The target is a DUF6894 family protein from unclassified Devosia, possibly a single domain of it: MPRFFFDIHDSDGLFRDDAGLELENMDVAVGMARRTLSDMVRDAFRDSQTTELSVQIRDGSQGPVVLTVKLETRDEAEDQSR

The starting binder is a nanobody, numbered sequentially along its chain: QVQLVESGGGLVQAGGSLRLSCAASGISFSRYNFGWYRQAPGKERELVAGIRAIPNRPYYADSVKGRFTISRDNAKNTVYLQMNSLKPEDTAVYYCAARSLKRDEFQYWGQGTQVTVSS

This is the structural model for those sequences.
């Protein structure tokens, strides 16, 4: 089975996965990353310091596939003042 | 403030099972790696099991492989340790520990829960 590596970028910086995990294919890896990213977004709304989260999936031959979420809160009254 | 609170310890006969829980608060749970450590009287604290945020790949001390299972539930901010086929040498205080993705050392520790395995 191919081995996939899951790098994470968040407000604390970049974490490179040097261990990886053997998975059937990229679709399975994307599903895992989407579930984990969903959990990370939920937690990020609670910690208020996170503005962007991404998971990068590498398999050494294709890719990379990157999933990114940007968390933004806007004060529209402030935006309208210019 | 970060808190890790273990529960589920107790007295059990050899061959029995227990499930430990570690409830975490004050951290962005899904971006943390977790571990279970144990310390028997007069011994150093030792790693039992760990689990990463992603990939979800648990790892175990050789002494517990095949008997213990670590898992995490990110929606409940909880880490579990399922302990099967318990032996008297598993008797210890069990501690939950957490570290951020970028750290090699665990930063946060719980108060511990006692597990006692009688023969």

Every structure and outcome here is a computed prediction, with no experiment behind it.

## Candidate 1: S28→R/K102→F

Problem: The binder's S28, in CDR1, grazes target D43, A44 and D47, while K102, in CDR3, has no lasting contact. What does S28→R/K102→F do?

Solution: It ranks far lower than the starting design, our first template. No reliable pose emerges, so neither edit can be singled out.

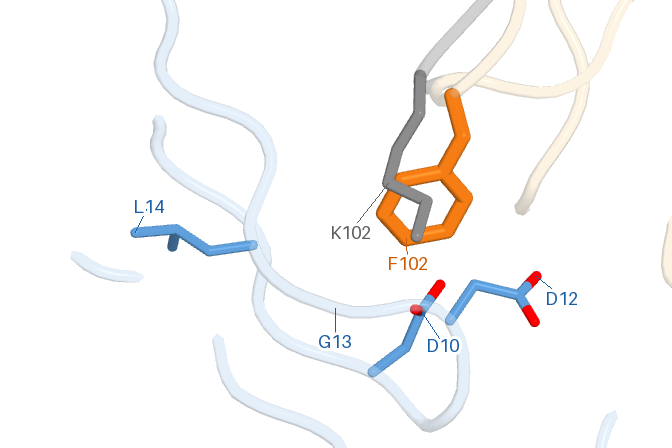
K102→F overlaid on the template's pose near target D10, D12, G13 and L14, with the old side chain gray, the new one orange and the target blue. Only one of the repeated predictions is pictured each time, with dashes for its possible hydrogen bonds; a bond that most other predictions lack is treated as absent in the text.

## Candidate 2: K102→F/D104→E

Problem: Neither K102 nor D104 in CDR3 holds on to the target. How does K102→F/D104→E fare?

Solution: Computed binding goes down sharply, and the pose is uncertain. Since neither old residue had a steady partner, lost contacts don't explain the drop.

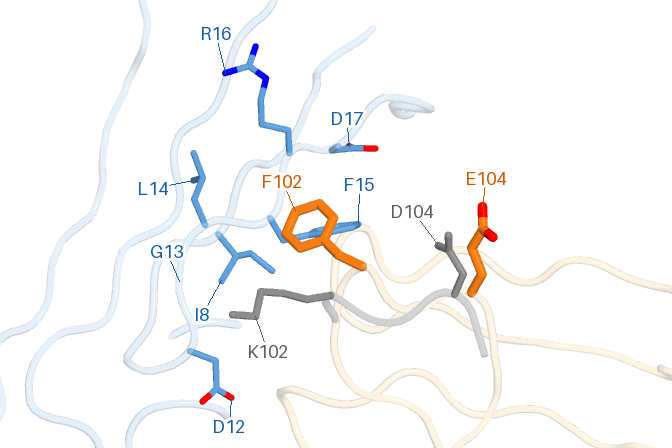
K102→F/D104→E overlaid on the template's pose near target D12, G13, L14 and F15.

## Candidate 3: F29→N/L101→S

Problem: The binder's F29 makes a backbone hydrogen bond to target D43, and L101 rests against target I8 and F15. What follows from F29→N/L101→S?

Solution: The pair is predicted to be damaging, leaving no dependable pose. Serine may be too small and polar for those hydrophobic strand residues, though the CDR1 edit could also contribute.

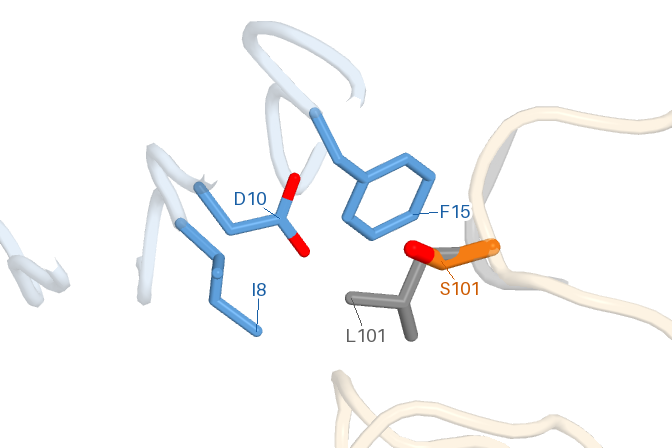
L101→S overlaid on the template's pose near target I8, D10 and F15.

## Candidate 4: R57→T/K102→V

Problem: In CDR2, R57 touches target L21 and hydrogen-bonds to the backbone of target G20, but lies near the like charge of target R3. K102 has no steady partner. What about R57→T/K102→V?

Solution: This candidate ranks lower and cannot be placed with confidence. Whatever relief comes from removing the like charge, it is not enough in this combination.

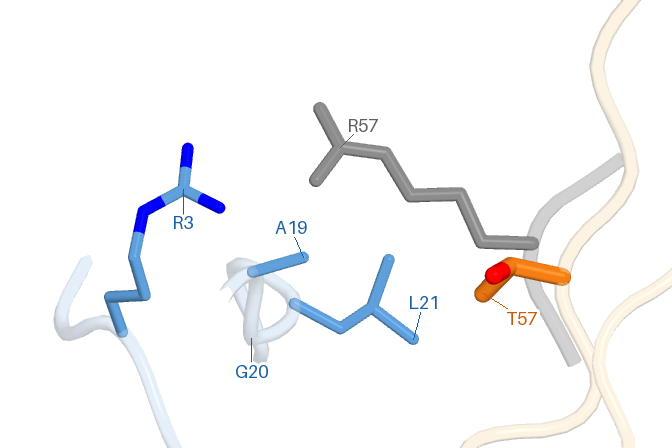
R57→T overlaid on the template's pose near target R3, G20 and L21.

## Candidate 5: S28→R/L101→M/K102→F

Problem: S28 skims the target's helix at D43, A44 and D47, L101 lies on target I8 and F15, and K102 is unengaged. Where does S28→R/L101→M/K102→F land?

Solution: It is predicted to diminish binding greatly, with no trustworthy pose. Adding methionine does not rescue the edits of candidate 1.

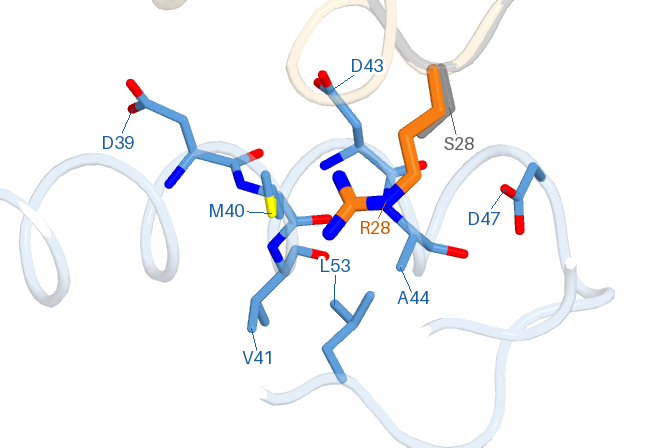
S28→R overlaid on the template's pose near target D43, A44 and D47.

## Candidate 6: S28→F/F29→R

Problem: S28 only brushes target D43, A44 and D47, and the backbone of F29 bonds to that same D43. How does CDR1 take S28→F/F29→R?

Solution: Computed binding goes down, and the pose is unresolved. Phenylalanine may be a poor match for this acidic patch, or the loop may need its original aromatic at 29.

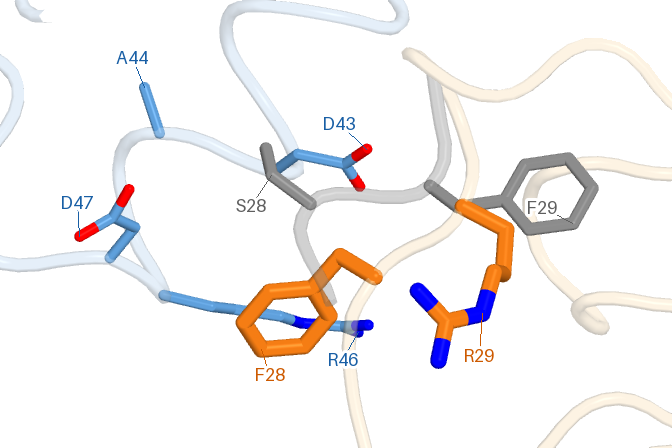
S28→F/F29→R near target D43, A44, R46 and D47.

## Candidate 7: R31→K/P55→F/K102→F

Problem: R31 in CDR1 forms salt bridges with target D10 and D47, hydrogen-bonds to T50 and leans on M40 and L53. P55 in CDR2 meets target F6, D17, G20 and L21, while K102 has no stable contact. What does R31→K/P55→F/K102→F bring?

Solution: It ranks lower, without a credible pose. Lysine keeps the charge but lacks arginine's broad hydrogen-bonding head, one possible cause among three edits.

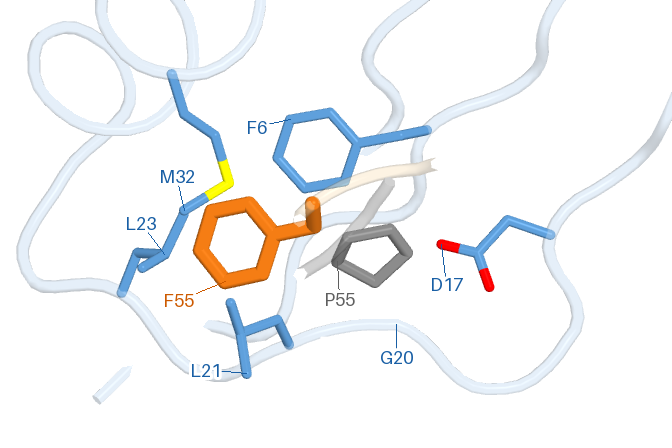
P55→F overlaid on the template's pose near target F6, D17, G20 and L21.

## Candidate 8: S28→R/I54→L

Problem: S28 sits lightly by target D43, A44 and D47. I54 in CDR2 nestles among target F6, I8, M32 and T36. What is the effect of S28→R/I54→L?

Solution: The pair is predicted to be advantageous and becomes the template. R28 forms salt bridges with target D12 and D47, while L54 keeps isoleucine's partners and adds target A33 and V55. Both charge pairing and a better hydrophobic fit are plausible contributors.

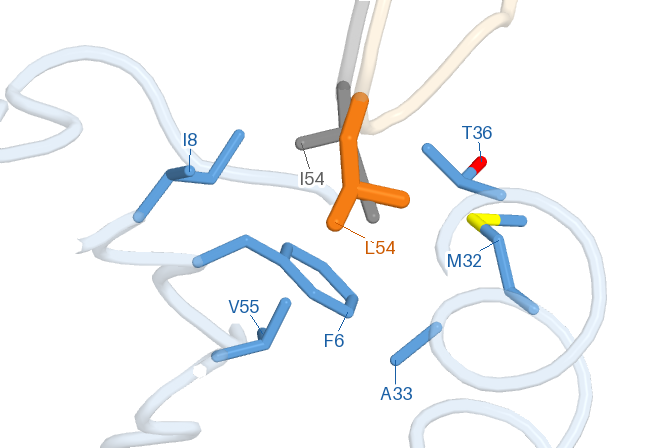
I54→L among target F6, I8, M32, A33, T36 and V55.

## Candidate 9: R52→E/L101→R

Problem: R52 in CDR2 makes a salt bridge with target D17, and L101 covers target I8 and F15. What happens with R52→E/L101→R?

Solution: Computed binding goes down. E52 finds no steady partner, R101 still lies on target I8 and F15, and L54 loses target A33. An acid near the target's D17 and a charge on its hydrophobic patch could each be costly.

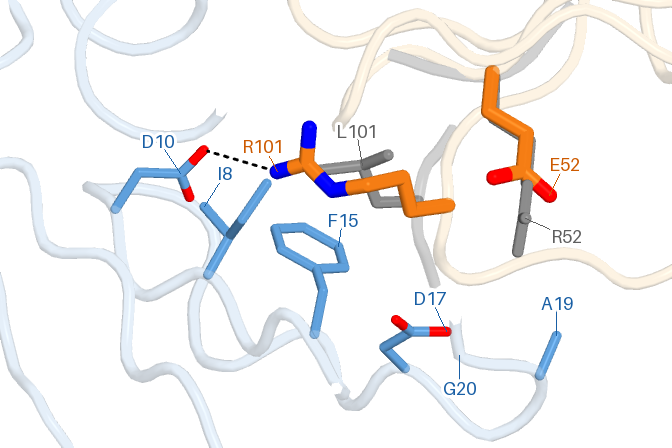
R52→E/L101→R near target I8, F15 and D17.

## Candidate 10: S30→G/R31→Q/L101→Q

Problem: S30 in CDR1 touches target D39 and M40 and hydrogen-bonds to D43. R31 pairs with target D10 and contacts M40 and T50, while L101 meets target I8 and F15. How does S30→G/R31→Q/L101→Q compare?

Solution: It ranks far lower, and no convincing pose remains. Giving up a hydroxyl, a positive charge and a hydrophobic side chain together probably weakens several anchors at once.

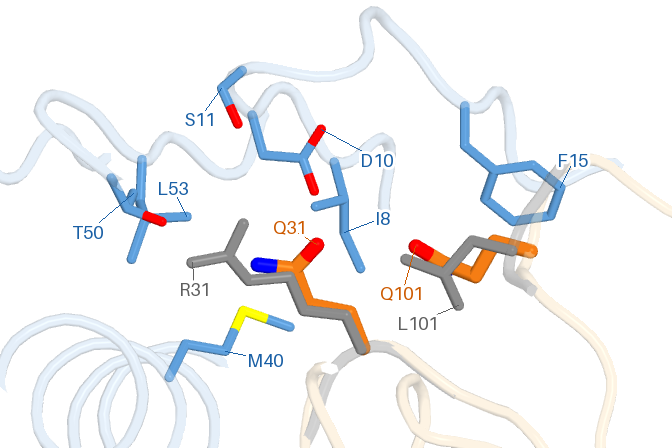
R31→Q/L101→Q overlaid on the template's pose near target I8, D10, F15 and M40.

## Candidate 11: P55→F/R57→T/K102→F

Problem: In the current template, P55 touches target F6 and L21, R57 touches that L21 too, and K102 rests by target D12 and G13. What comes of P55→F/R57→T/K102→F?

Solution: The trio is predicted to boost binding and is carried forward. F55 adds target M32, F102 spreads over target D10, G13, L14 and F15, and T57 has no steady contact. Elsewhere, R31 trades its hydrogen bond to target T50 for one to the backbone of M40, R52 loses its salt bridge, and L54 leaves target M32.

The aromatic rings likely help by covering more nonpolar surface. All three edits appeared in lower-ranking candidates, so their value seems to depend on the surrounding sequence.

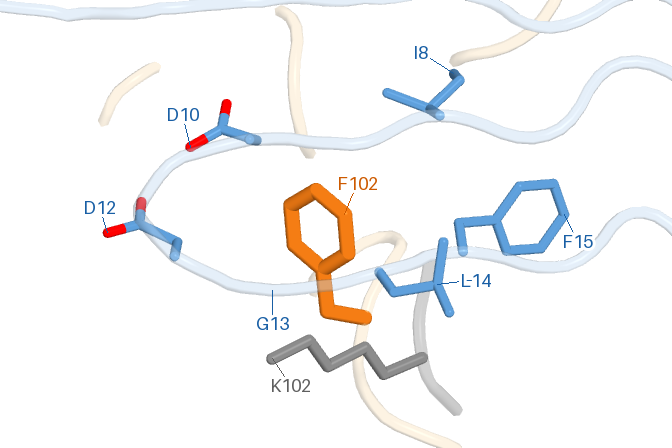
K102→F near target I8, D10, D12, G13, L14 and F15.

## Candidate 12: S30→I/L54→I

Problem: S30 sits against target D39 and M40 and hydrogen-bonds to D43. L54 now only skims target F6, I8, F15 and T36. What does S30→I/L54→I do?

Solution: The pair is predicted to be severely damaging, with no reliable pose. The starting design docked with I54, so suspicion falls more on position 30, where a bulky group without a hydroxyl would face the target's helix.

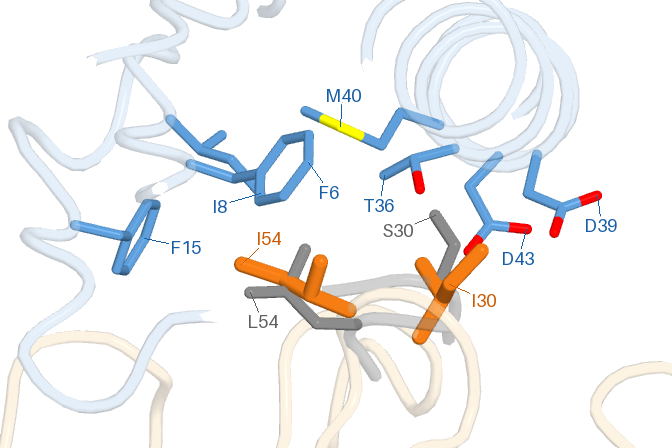
S30→I/L54→I near target F6, I8, T36, D39, M40 and D43.

## Candidate 13: F55→D/F102→Y

Problem: F55 contacts target F6, L21 and M32, and F102 lies across target D10, G13, L14 and F15. How does F55→D/F102→Y turn out?

Solution: Computed binding falls steeply, and the pose is in doubt. Aspartate among hydrophobic residues is a likely cause, although tyrosine's extra hydroxyl cannot be cleared.

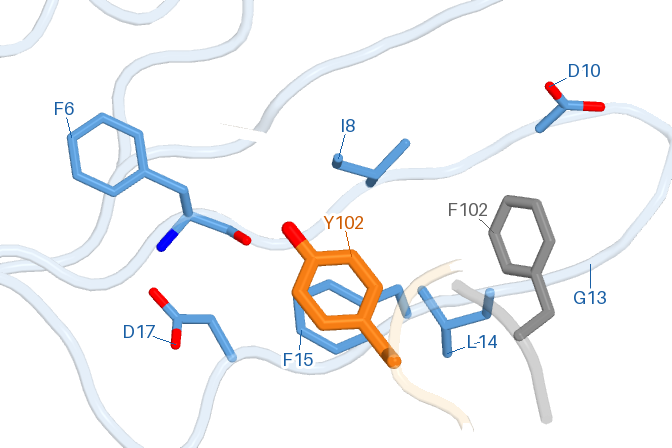
F102→Y overlaid on the template's pose near target D10, G13, L14 and F15.

## Candidate 14: R28→I/F29→W/S30→K

Problem: R28 pairs with target D47, hydrogen-bonds to T51 and touches D43 and A44. F29 and S30 both bond to target D43, with S30 also against D39 and M40. What about R28→I/F29→W/S30→K?

Solution: It ranks much lower and has no settled pose. Losing the salt bridge while enlarging the next two residues may spoil CDR1's fit along the target's helix.

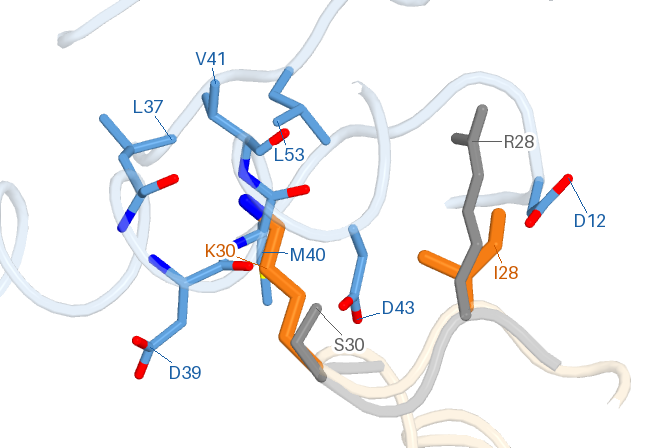
R28→I/S30→K overlaid on the template's pose near target D39, M40 and D43.

## Candidate 15: F29→G/S30→T/R31→L

Problem: F29 and S30 hydrogen-bond to target D43, while R31 pairs with target D10 and bonds to the backbone of M40. What results from F29→G/S30→T/R31→L?

Solution: The set is predicted to diminish binding heavily, and its placement is uncertain. Leucine cannot form a salt bridge, and glycine may loosen the loop, but the edits cannot be judged separately.

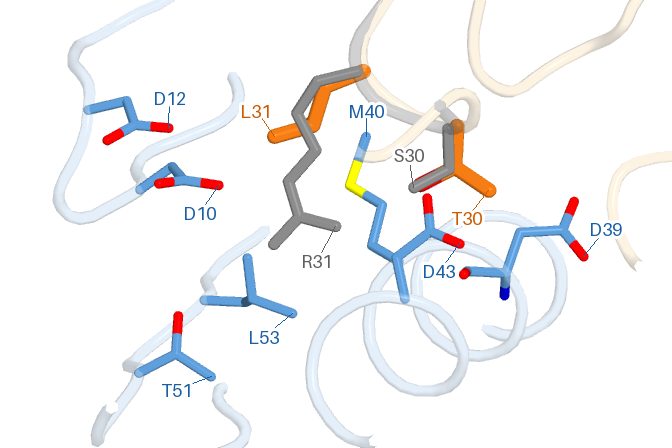
S30→T/R31→L overlaid on the template's pose near target D10, D39, M40 and D43.

## Candidate 16: R52→T/L101→M

Problem: R52 no longer has a steady partner, and L101 rests on target F15. Where does R52→T/L101→M rank?

Solution: It ranks higher and becomes the template. T52 stays unengaged, while M101 reaches target I8, F15 and M40. Flexible methionine may better span the nonpolar surface between strands and helix here, though threonine could help indirectly.

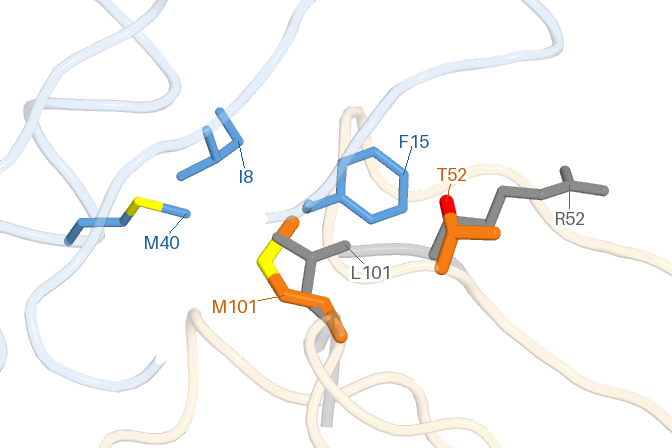
R52→T/L101→M with target I8, F15 and M40.

## Candidate 17: R28→I/F55→Y

Problem: R28 engages target D43, A44, D47 and T51, and F55 sits on target F6, L21 and M32. What does R28→I/F55→Y change?

Solution: Computed binding goes down markedly, with no dependable pose. As in candidate 14, isoleucine cannot pair with the target's D47, though tyrosine may share responsibility.

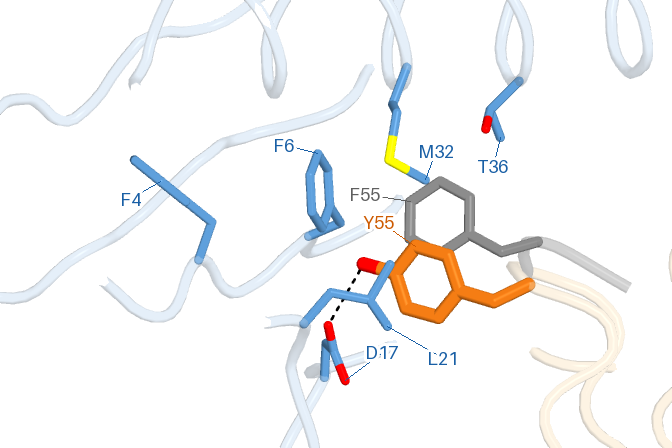
F55→Y near target F6, D17, L21 and M32.

## Candidate 18: R31→S/F55→Y

Problem: R31 holds target D10 by a salt bridge and M40 by packing and a hydrogen bond. F55 meets target F6, L21 and M32. How does R31→S/F55→Y fare?

Solution: The pair is predicted to be damaging. Y55 keeps the ring's contacts, adds target G20 and hydrogen-bonds to D17, but S31 merely grazes target M40. Losing arginine's interactions may outweigh the new bond, or the hydroxyl itself may cost more to bury than it returns.

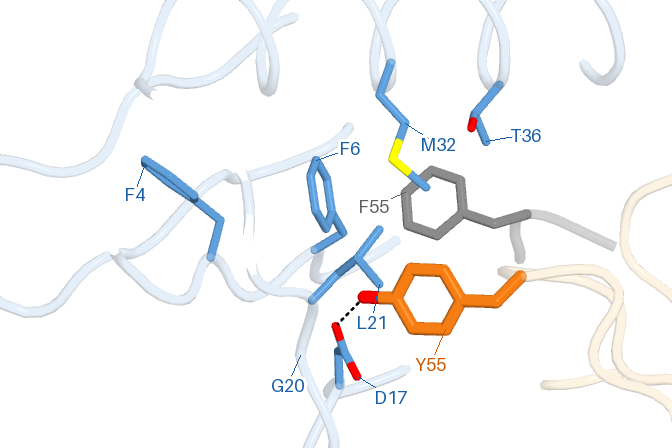
F55→Y near target F6, D17, G20, L21 and M32.

## Candidate 19: R28→K/F29→L

Problem: R28 makes a salt bridge with target D47 and a hydrogen bond to T51, and F29 bonds through its backbone to target D43. What is the effect of R28→K/F29→L?

Solution: It ranks far lower, and the pose becomes unreliable. Lysine may not reproduce arginine's bonding geometry, or the ring at 29 may be needed to shape the loop.

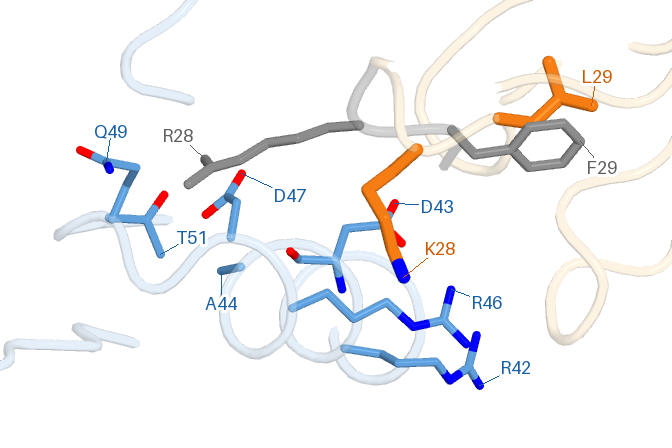
R28→K/F29→L overlaid on the template's pose near target D43, A44, D47 and T51.

## What the predictions favor

Candidate 16 is the best overall, carrying S28→R/R52→T/I54→L/P55→F/R57→T/L101→M/K102→F. It ranks far higher than the start, with a moderately confident predicted interface.

Its sequence is: QVQLVESGGGLVQAGGSLRLSCAASGIRFSRYNFGWYRQAPGKERELVAGITALFNTPYYADSVKGRFTISRDNAKNTVYLQMNSLKPEDTAVYYCAARSMFRDEFQYWGQGTQVTVSS

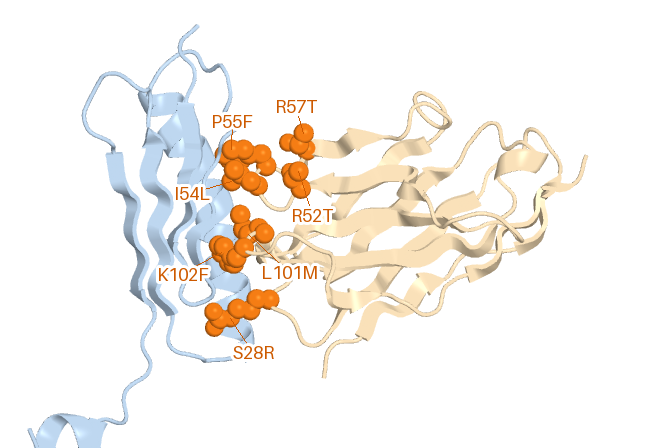
The whole final complex, with the target pale blue, the binder pale orange and side chains that differ from the start as orange spheres.

Against the target's acidic residues, the predictions favor arginines in CDR1: R28 for target D47 and R31 for target D10. Between them, F29 and a small, hydrogen-bonding S30 hold target D43. Framework residues add hydrogen bonds along the helix, N74 to target D39, and A75 and N77 to target R46.

On the target's nonpolar surface, they favor hydrophobic side chains: L54 on target F6 and F15, F55 on target F6, L21 and M32, M101 on target I8, F15 and M40, and F102 across target I8 and the D10 to F15 turn. The threonines at 52 and 57 make no steady contact.

The edits to avoid, by these predictions, are replacements of the binder's F29, S30 or either CDR1 arginine, even with lysine, and polar or charged groups at 55, 101 or 102. Every candidate with such an edit ranks lower, though edits always came in groups, so these lessons are inferences about combinations.